Biochemist: The target is a bacterial GIY-YIG domain-containing protein: MGYVYILKDENHQFYIGSTINVENRFKAHLNKQTQTTSRMRDIKLVLKQEYPNIQIARLIERRLKKMKRKDYIEKIIEDGYIKMAY

The starting binder is an antibody Fv: VH: EVQLLESGGGLVQPGGSLRLSCAASGFDFDYFFDSWVRQAPGKGLEWVSSIEQIEGGTYYADSVKGRFTISRDNSKNTLYLQMNSLRAEDTAVYYCAREVYSPNGNPYVSYVWGQGTTVTVSS VL: QAVLTQPASLSASPGASASLTCTLRSGINVRNRAIYWYQQKPGSPPQYLLRYSSESKKQQGSGVPSRFSGSKDASANAGILLISGLQSEDEADYYCMISGNIGDVFGGGTKLTVL

Structure prediction before any mutation:
């Protein structure tokens, strides 16, 4: 199993990642948030989507990042689903 | 505002083929997907297929996988649906629809619909 | 089980309110999905009414009267279209839709009769 996840900070900036364990990865992001060098503050997990394996999740992550389309990320979060072919 | 016009419907025998076209014209905001949605006589709406603007990925309902192919010709601003191995249950009005970005609202997407083209599959 | 379930018909009087439900299949949580609503009158294509994700993330379609509104009932796992102040012109078929891994999915539709 692999997961794609999206975080949103207090400034409405998004982070897109992939992992085998979202809970552990989100805890790691929260730990970084408390450091003075953190770029993101008050982060929230706004989307999590399961894929058959981590390689597919990483492919989806790369495609989302390559698009550089904040408006599409907002659509995905509101729809609650990443509609993207693999 | 974008306007969508379908064409290519008609009467065809089971096992036959038909190609639908959807020409887009007028002012167009940015968009995410072009889709085909069908409606059998007296029935509800059924999504058939979509093609994404950004990466060109294609998606099909299970009922049409392997028989229908969606494509787009950007130089003609035209969406296509190639329908092969047609069955009686494919009889419907076929609408094309575009999921457009709405810059005036908080992140909104809505379908703009064409008027439809009728496909009848009958012996 | 259908992905989206709508009652086949609903009747209400002019001036009253109608509450149209769209129930999501077990395994899909309405809290996590934007619900899109469309109106279709006989002989016409569907027309976008609105979508609802939350009170802070909702959109009314262009020219759609404010008497149309969306909401969710989390305990019933359902999206809701409320039409208040019913008028004869509101007699139509109403479809809900979500985006999902099987593509865009429509409910079976509700025929609203205004008597």
């Amino acid at each position: 199993m692999g997961y794609v996840y999206i975080l949103k900070d207090e400034n409405h900036q998004f982070y897109i990642g992939s992992t085998i364990n979202v809970e552990n990865r989100f805890k790691a992001h929260l730990n970084k948030q408390t450091q003075t060098t953190s770029r993101m503050r008050d982060i929230k997990l706004v989307l999590k989507q399961e894929y058959p394996n981590i390689q597919i999740a990483r492919l989806i992550e790369r495609r989302l990042k390559k698009m550089k389309r904040k408006d599409y990320i907002e659509k995905i979060i509101e729809d609650g689903y990443i509609k993207m072919a693999y | 505002e974008v306007q969508l016009l379908e064409s290519g419907g008609g009467l065809v025998q089971p096992g036959g083929s038909l190609r639908l076209s959807c020409a887009a014209s007028g002012f167009d905001f940015d968009y995410f997907f072009d889709s085909w949605v069908r409606q059998a006589p007296g029935k509800g709406l059924e999504w058939v297929s979509s093609i994404e603007q950004i990466e060109g990925g294609t998606y099909y309902a299970d009922s049409v996988k392997g028989r229908f192919t969606i494509s787009r010709d950007n130089s003609k601003n035209t969406l296509y649906l190639q329908m092969n191995s047609l069955r009686a249950e494919d009889t419907a009005v076929y609408y094309c629809a575009r999921e457009v970005y709405s810059p005036n609202g908080n992140p909104y997407v809505s379908y703009v619909w064409g008027q439809g083209t009728t496909v009848t599959v009958s012996s | 089980q259908a992905v989206l379930t709508q009652p086949a018909s609903l009747s209400a009087s002019p001036g009253a309110s109608a509450s149209l439900t769209c129930t999501l299949r077990s395994g899909i949580n309405v809290r996590n999905r934007a619900i899109y609503w469309y109106q279709q009158k006989p002989g016409s294509p569907p027309q976008y009414l609105l979508r609802y994700s939350s009170e802070s993330k909702k959109q009314q379609g262009s020219g759609v009267p404010s008497r149309f509104s969306g909401s969710k009932d989390a305990s019933a796992n359902a999206g809701i279209l409320l039409i208040s102040g019913l008028q004869s012109e509101d007699e139509a078929d109403y479809y809900c839709m979500i985006s999902g891994n099987i593509g865009d999915v429509f409910g079976g539709g509700t025929k609203l009769t205004v008597l």

Where do they meet?

Structural biologist: Near the target's C-terminus, where helical residues M67, D71, Y72, K75, E78 and D79 adjoin loop residues R69, Y81, K83 and A85. Target residues have no prefix; H: and L: mark the antibody's heavy and light chains, each numbered sequentially. All structures here, and all effects on binding, are computed rather than measured.

Biochemist: What does H:I54D do? That CDR-H2 isoleucine rests against M67 and Y72.

Structural biologist: The modelled interaction gets weaker, and the antibody cannot be placed reliably. A carboxylate is probably costly to bury against methionine and an aromatic ring.

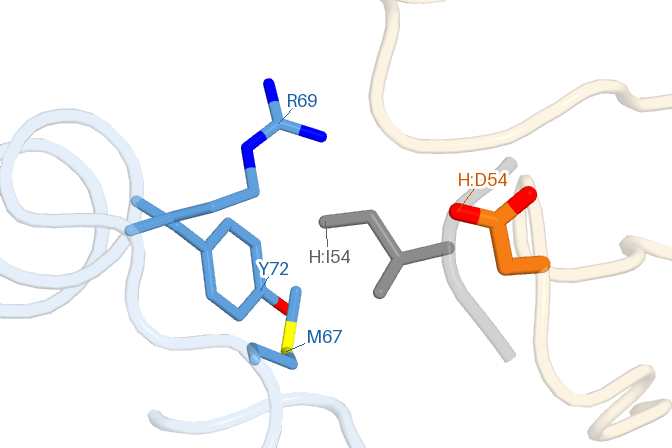
H:I54D near M67, R69 and Y72, with the old side chain gray, the new one orange and target residues blue. The close-ups each come from a single predicted structure, whose polar contacts are dashed; the text counts only contacts that most of the models share.

Biochemist: And H:I54V, on the same patch?

Structural biologist: Predicted binding is about the same, so isoleucine stays. Valine keeps the M67 contact while H:F33 meets Y72, perhaps compensating for the shorter side chain.

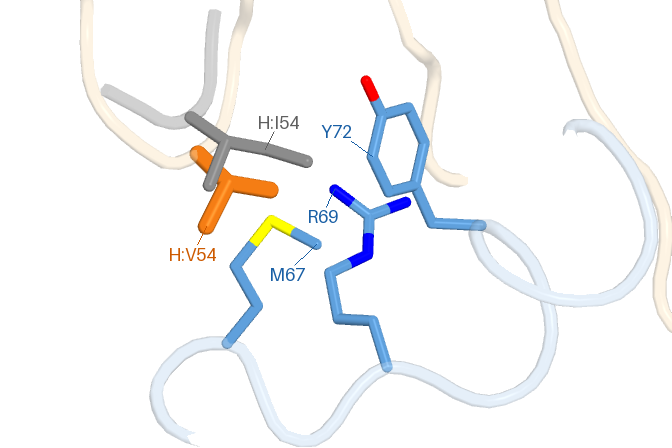
H:I54V beside M67, R69 and Y72.

Biochemist: What about H:D30T+H:F32L in CDR-H1? The aspartate pairs with R69 but lies near the like-charged D71; the phenylalanine covers D71, Y72 and K75.

Structural biologist: Modelled strength holds level, and neither is kept. Leucine still reaches Y72 and K75, while threonine only grazes R69. New hydrogen bonds, including H:Q53 to R69, may offset lost salt bridges to R69 and K83.

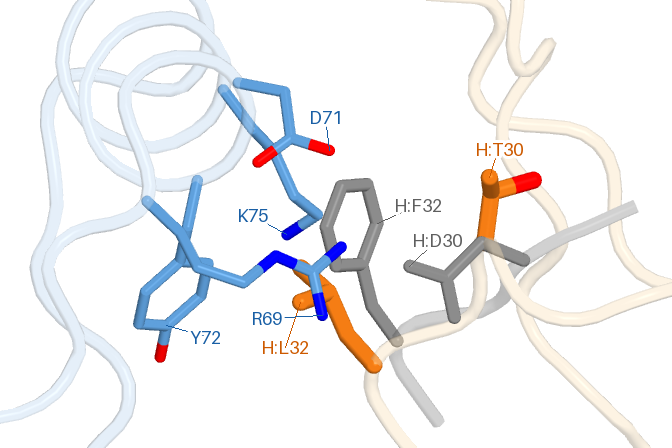
H:D30T+H:F32L with R69, D71, Y72 and K75.

Biochemist: Framework residue L:R51 forms a salt bridge with E78. How does L:R51N fare?

Structural biologist: It weakens the modelled interaction, leaving no dependable structure. Short, neutral asparagine presumably cannot replace that charge pairing.

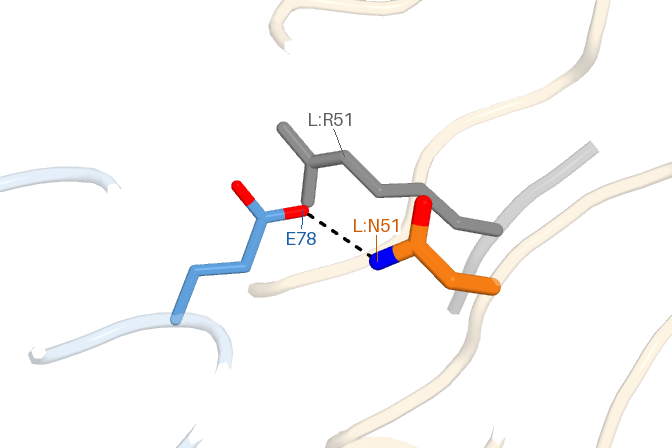
L:R51N near E78.

Biochemist: And H:F32S, replacing the ring over D71, Y72 and K75?

Structural biologist: Predicted binding is weaker, with the placement uncertain. Serine probably offers too little nonpolar surface to cover this helix.

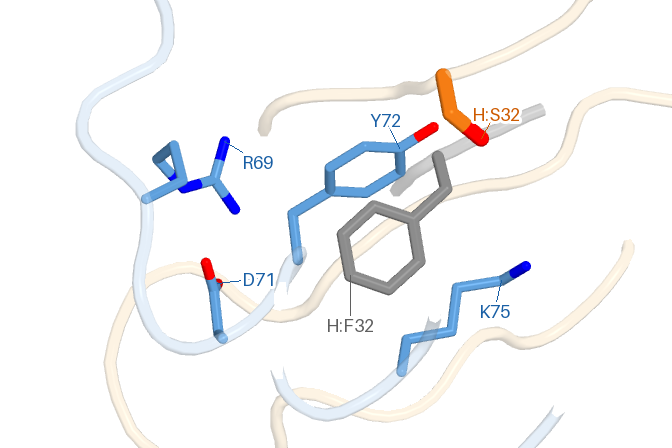
H:F32S with R69, D71, Y72 and K75.

Biochemist: Take H:D30K+H:F32W+L:N32T+L:N101I. Besides those CDR-H1 positions, it changes L:N32, which skims D79 and G80, and L:N101, which brushes Y81.

Structural biologist: The modelled interaction is essentially unchanged, so the start remains the best design so far. Lysine pairs with D71 but sits near R69, apparently trading one repulsion for another. Tryptophan keeps phenylalanine's contacts, threonine stays peripheral, and isoleucine lies against Y81, while H:I54 loses M67.

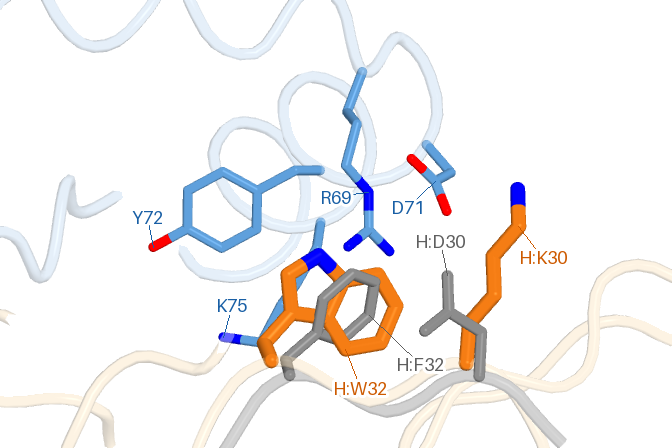
H:D30K+H:F32W among R69, D71, Y72 and K75.

Biochemist: What of H:G57S+H:Y59F+L:S99R+L:N101V? H:G57 has no steady partner and H:Y59 rests on A85. In CDR-L3, L:S99 grazes D79, Y81 and K83, and L:N101 grazes Y81.

Structural biologist: This variant has a weaker modelled interaction and no trustworthy arrangement. Arginine might crowd or repel K83, but no single substitution can be blamed.

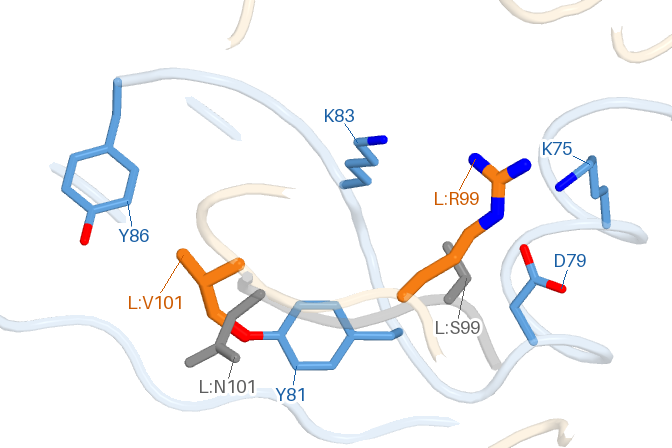
L:S99R+L:N101V with K75, D79, Y81, K83 and Y86.

Biochemist: And H:F32Q+L:R51H, changing the ring on the helix and E78's partner?

Structural biologist: Predicted binding weakens, and the geometry is unresolved. Either could contribute: glutamine is polar, and histidine is shorter than arginine and mostly uncharged.

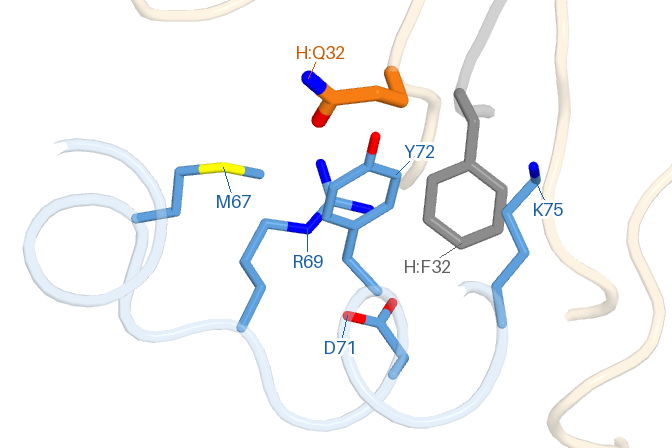
H:F32Q with M67, R69, D71, Y72 and K75.

Biochemist: L:A34 lightly touches E78 and D79, and L:Y36 hydrogen-bonds to D79. What happens with L:A34E+L:Y36H?

Structural biologist: The modelled interaction gets weaker, without a reliable placement. Glutamate may repel the acidic pair, and histidine may fall short of D79.

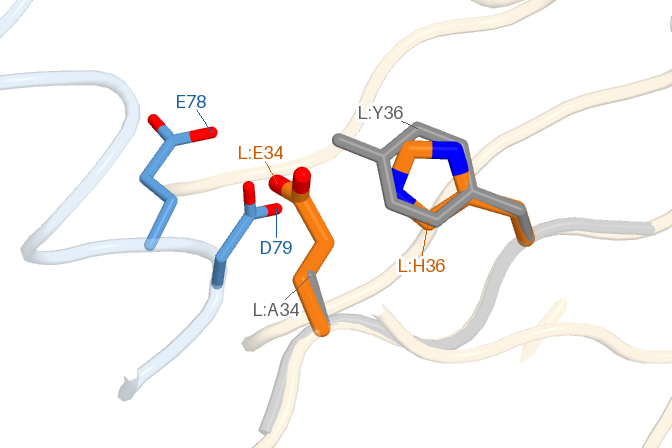
L:A34E+L:Y36H near E78 and D79, laid onto the earlier design's pose.

Biochemist: How about H:F32L+H:F33W+H:E52R+L:S53R? H:F32 covers the helix and H:F33 contacts K83, while H:E52 in CDR-H2 just reaches A85, and L:S53 in CDR-L2 just reaches E78.

Structural biologist: Together they strengthen the modelled interaction, making this the best design so far. H:R52 hydrogen-bonds to K83's backbone; L:R53 does so to I77's and rests on G80. Tryptophan retains K83, leucine keeps only K75, and H:D30 loses its salt bridge. The arginines' reach to backbone carbonyls plausibly helps, though their effect is not isolated.

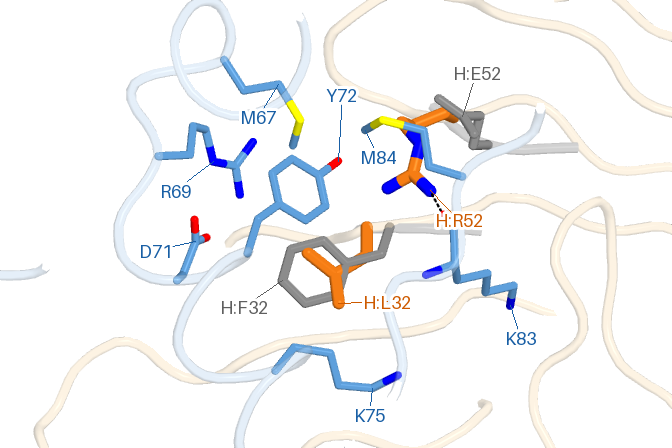
H:F32L+H:E52R with M67, R69, Y72, K75 and K83.

Biochemist: From there, what does H:Y59R+L:R33K+L:R53L+L:D104G do? H:Y59 touches A85, L:R33 lies on Y81, L:R53 holds I77's backbone, and L:D104 pairs with K83.

Structural biologist: Predicted binding becomes far weaker, and no credible complex emerges. Leucine cannot make arginine's side-chain hydrogen bond, nor glycine the salt bridge, so several losses may add up.

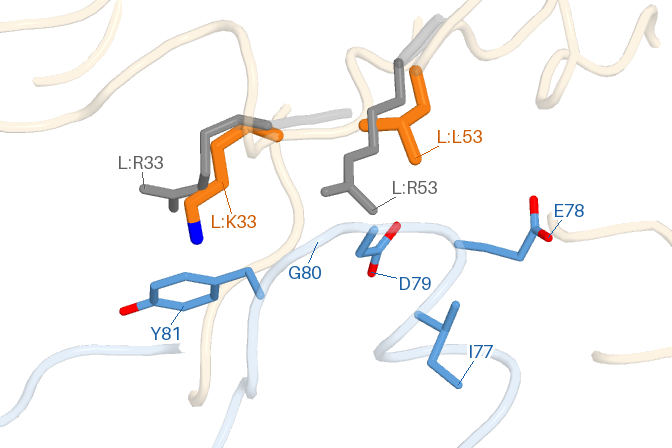
L:R33K+L:R53L near I77, E78, D79, G80 and Y81, laid onto the earlier design's pose.

Biochemist: And H:Q53G+H:I54V? The glutamine now hydrogen-bonds to R69; the isoleucine contacts M67, R69 and Y72.

Structural biologist: Modelled strength stays about the same, so the pair is not carried forward. Valine preserves those contacts, while glycine loses the bond. New contacts, such as H:R52 against Y72, may compensate.

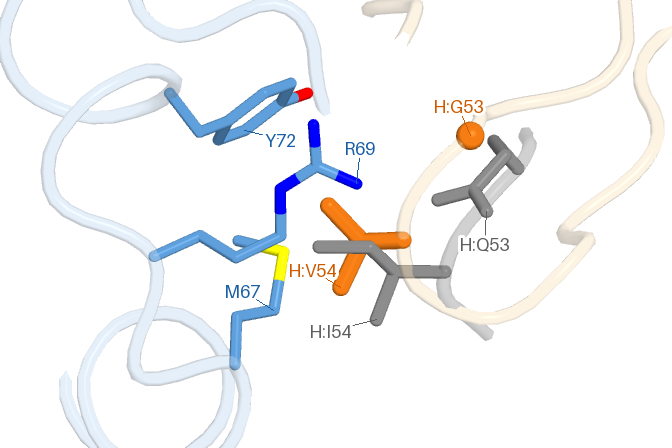
H:Q53G+H:I54V beside M67, R69 and Y72.

Biochemist: L:S99 now sits against K83. What comes of L:S99V?

Structural biologist: A far stronger modelled interaction, and it becomes the best design so far. Valine also contacts K83, and probably suits the lysine's hydrocarbon stem better. Elsewhere H:L32 gains D71, H:R52 and H:Q53 engage Y72, and H:D30 is no longer close to D71, suggesting that the wider interface resettles.

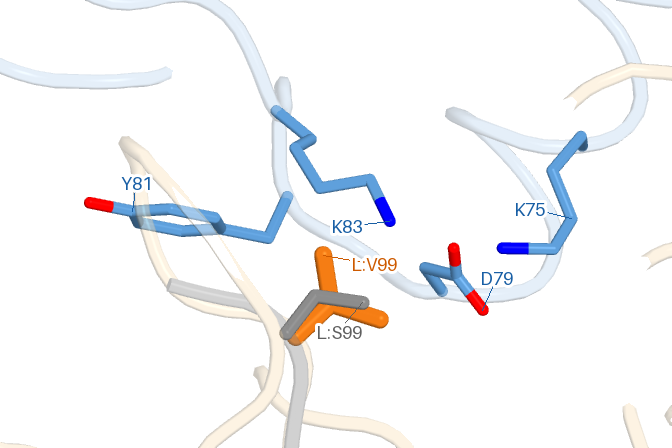
L:S99V with K75, D79, Y81 and K83.

Biochemist: What about L:R33N, where the CDR-L1 arginine lies on Y81?

Structural biologist: The modelled interaction gets far weaker, with no dependable placement. Asparagine probably cannot reproduce arginine's long, cationic contact with the aromatic ring.

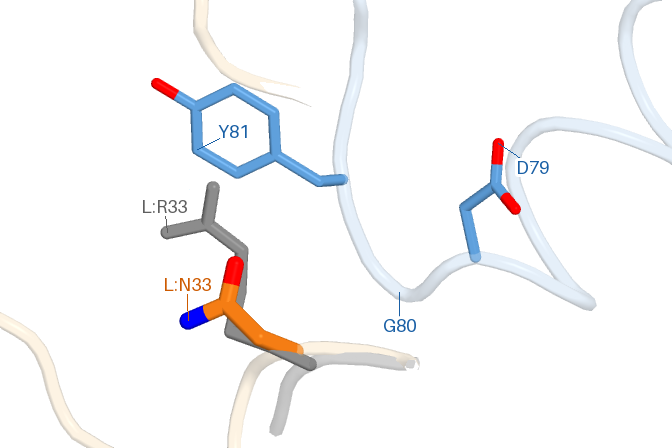
L:R33N near D79, G80 and Y81, laid onto the earlier design's pose.

Biochemist: And H:I54V+L:N101Q? The isoleucine contacts M67, R69 and Y72; the asparagine touches Y81 and pairs backbone to backbone with M84 and A85.

Structural biologist: Predicted binding strengthens, and both are kept. Valine retains isoleucine's contacts. Glutamine keeps the M84 backbone bond, and both hydrogen-bonds to and rests against Y86. Its extra reach is the likelier explanation, since valine made little difference earlier, but glutamine is never tested alone.

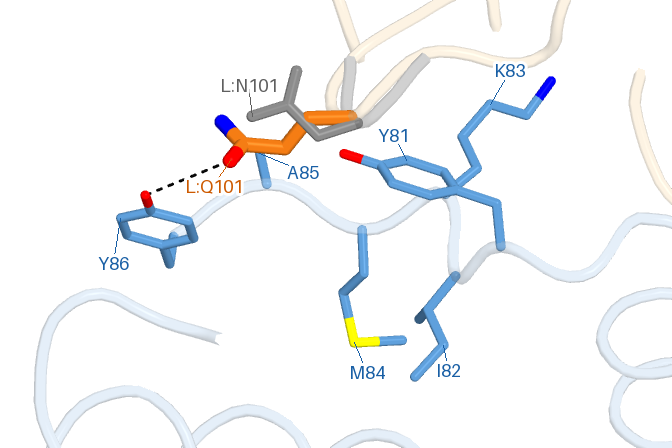
L:N101Q with Y81, K83, M84, A85 and Y86.

Biochemist: Which design is best overall?

Structural biologist: The one carrying H:F32L+H:F33W+H:E52R+H:I54V+L:S53R+L:S99V+L:N101Q: VH: EVQLLESGGGLVQPGGSLRLSCAASGFDFDYLWDSWVRQAPGKGLEWVSSIRQVEGGTYYADSVKGRFTISRDNSKNTLYLQMNSLRAEDTAVYYCAREVYSPNGNPYVSYVWGQGTTVTVSS VL: QAVLTQPASLSASPGASASLTCTLRSGINVRNRAIYWYQQKPGSPPQYLLRYRSESKKQQGSGVPSRFSGSKDASANAGILLISGLQSEDEADYYCMIVGQIGDVFGGGTKLTVL

Its modelled interaction is far stronger than the starting design's, though confidence in the predicted interface is moderate.

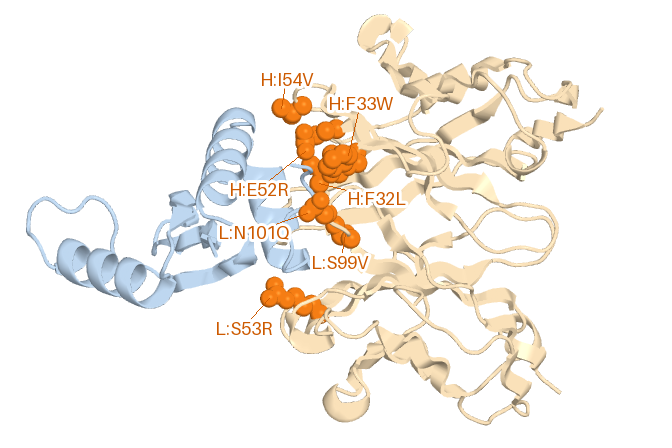
The final complex, with the target pale blue, the binder pale orange and side chains that differ from the start as orange spheres.

Biochemist: So what does this target want from a binder?

Structural biologist: The predictions favor nonpolar side chains over the helical patch: leucine or an aromatic at H:32 against Y72 and K75, and valine or isoleucine at H:54 against M67. Single substitutions also support arginine at L:51 for E78, arginine at L:33 for Y81, and valine at L:99 against K83, whose charge L:D104 balances.

With evidence only from combinations, they favor arginines at H:52 and L:53, tryptophan at H:33 beside K83, and glutamine at L:101 reaching Y86. They argue against acid at H:54, small polar residues at H:32, and short, neutral replacements for L:R33 or L:R51. More tentatively, they discourage adding negative charge beside E78 and D79, or a bulky cation at L:99.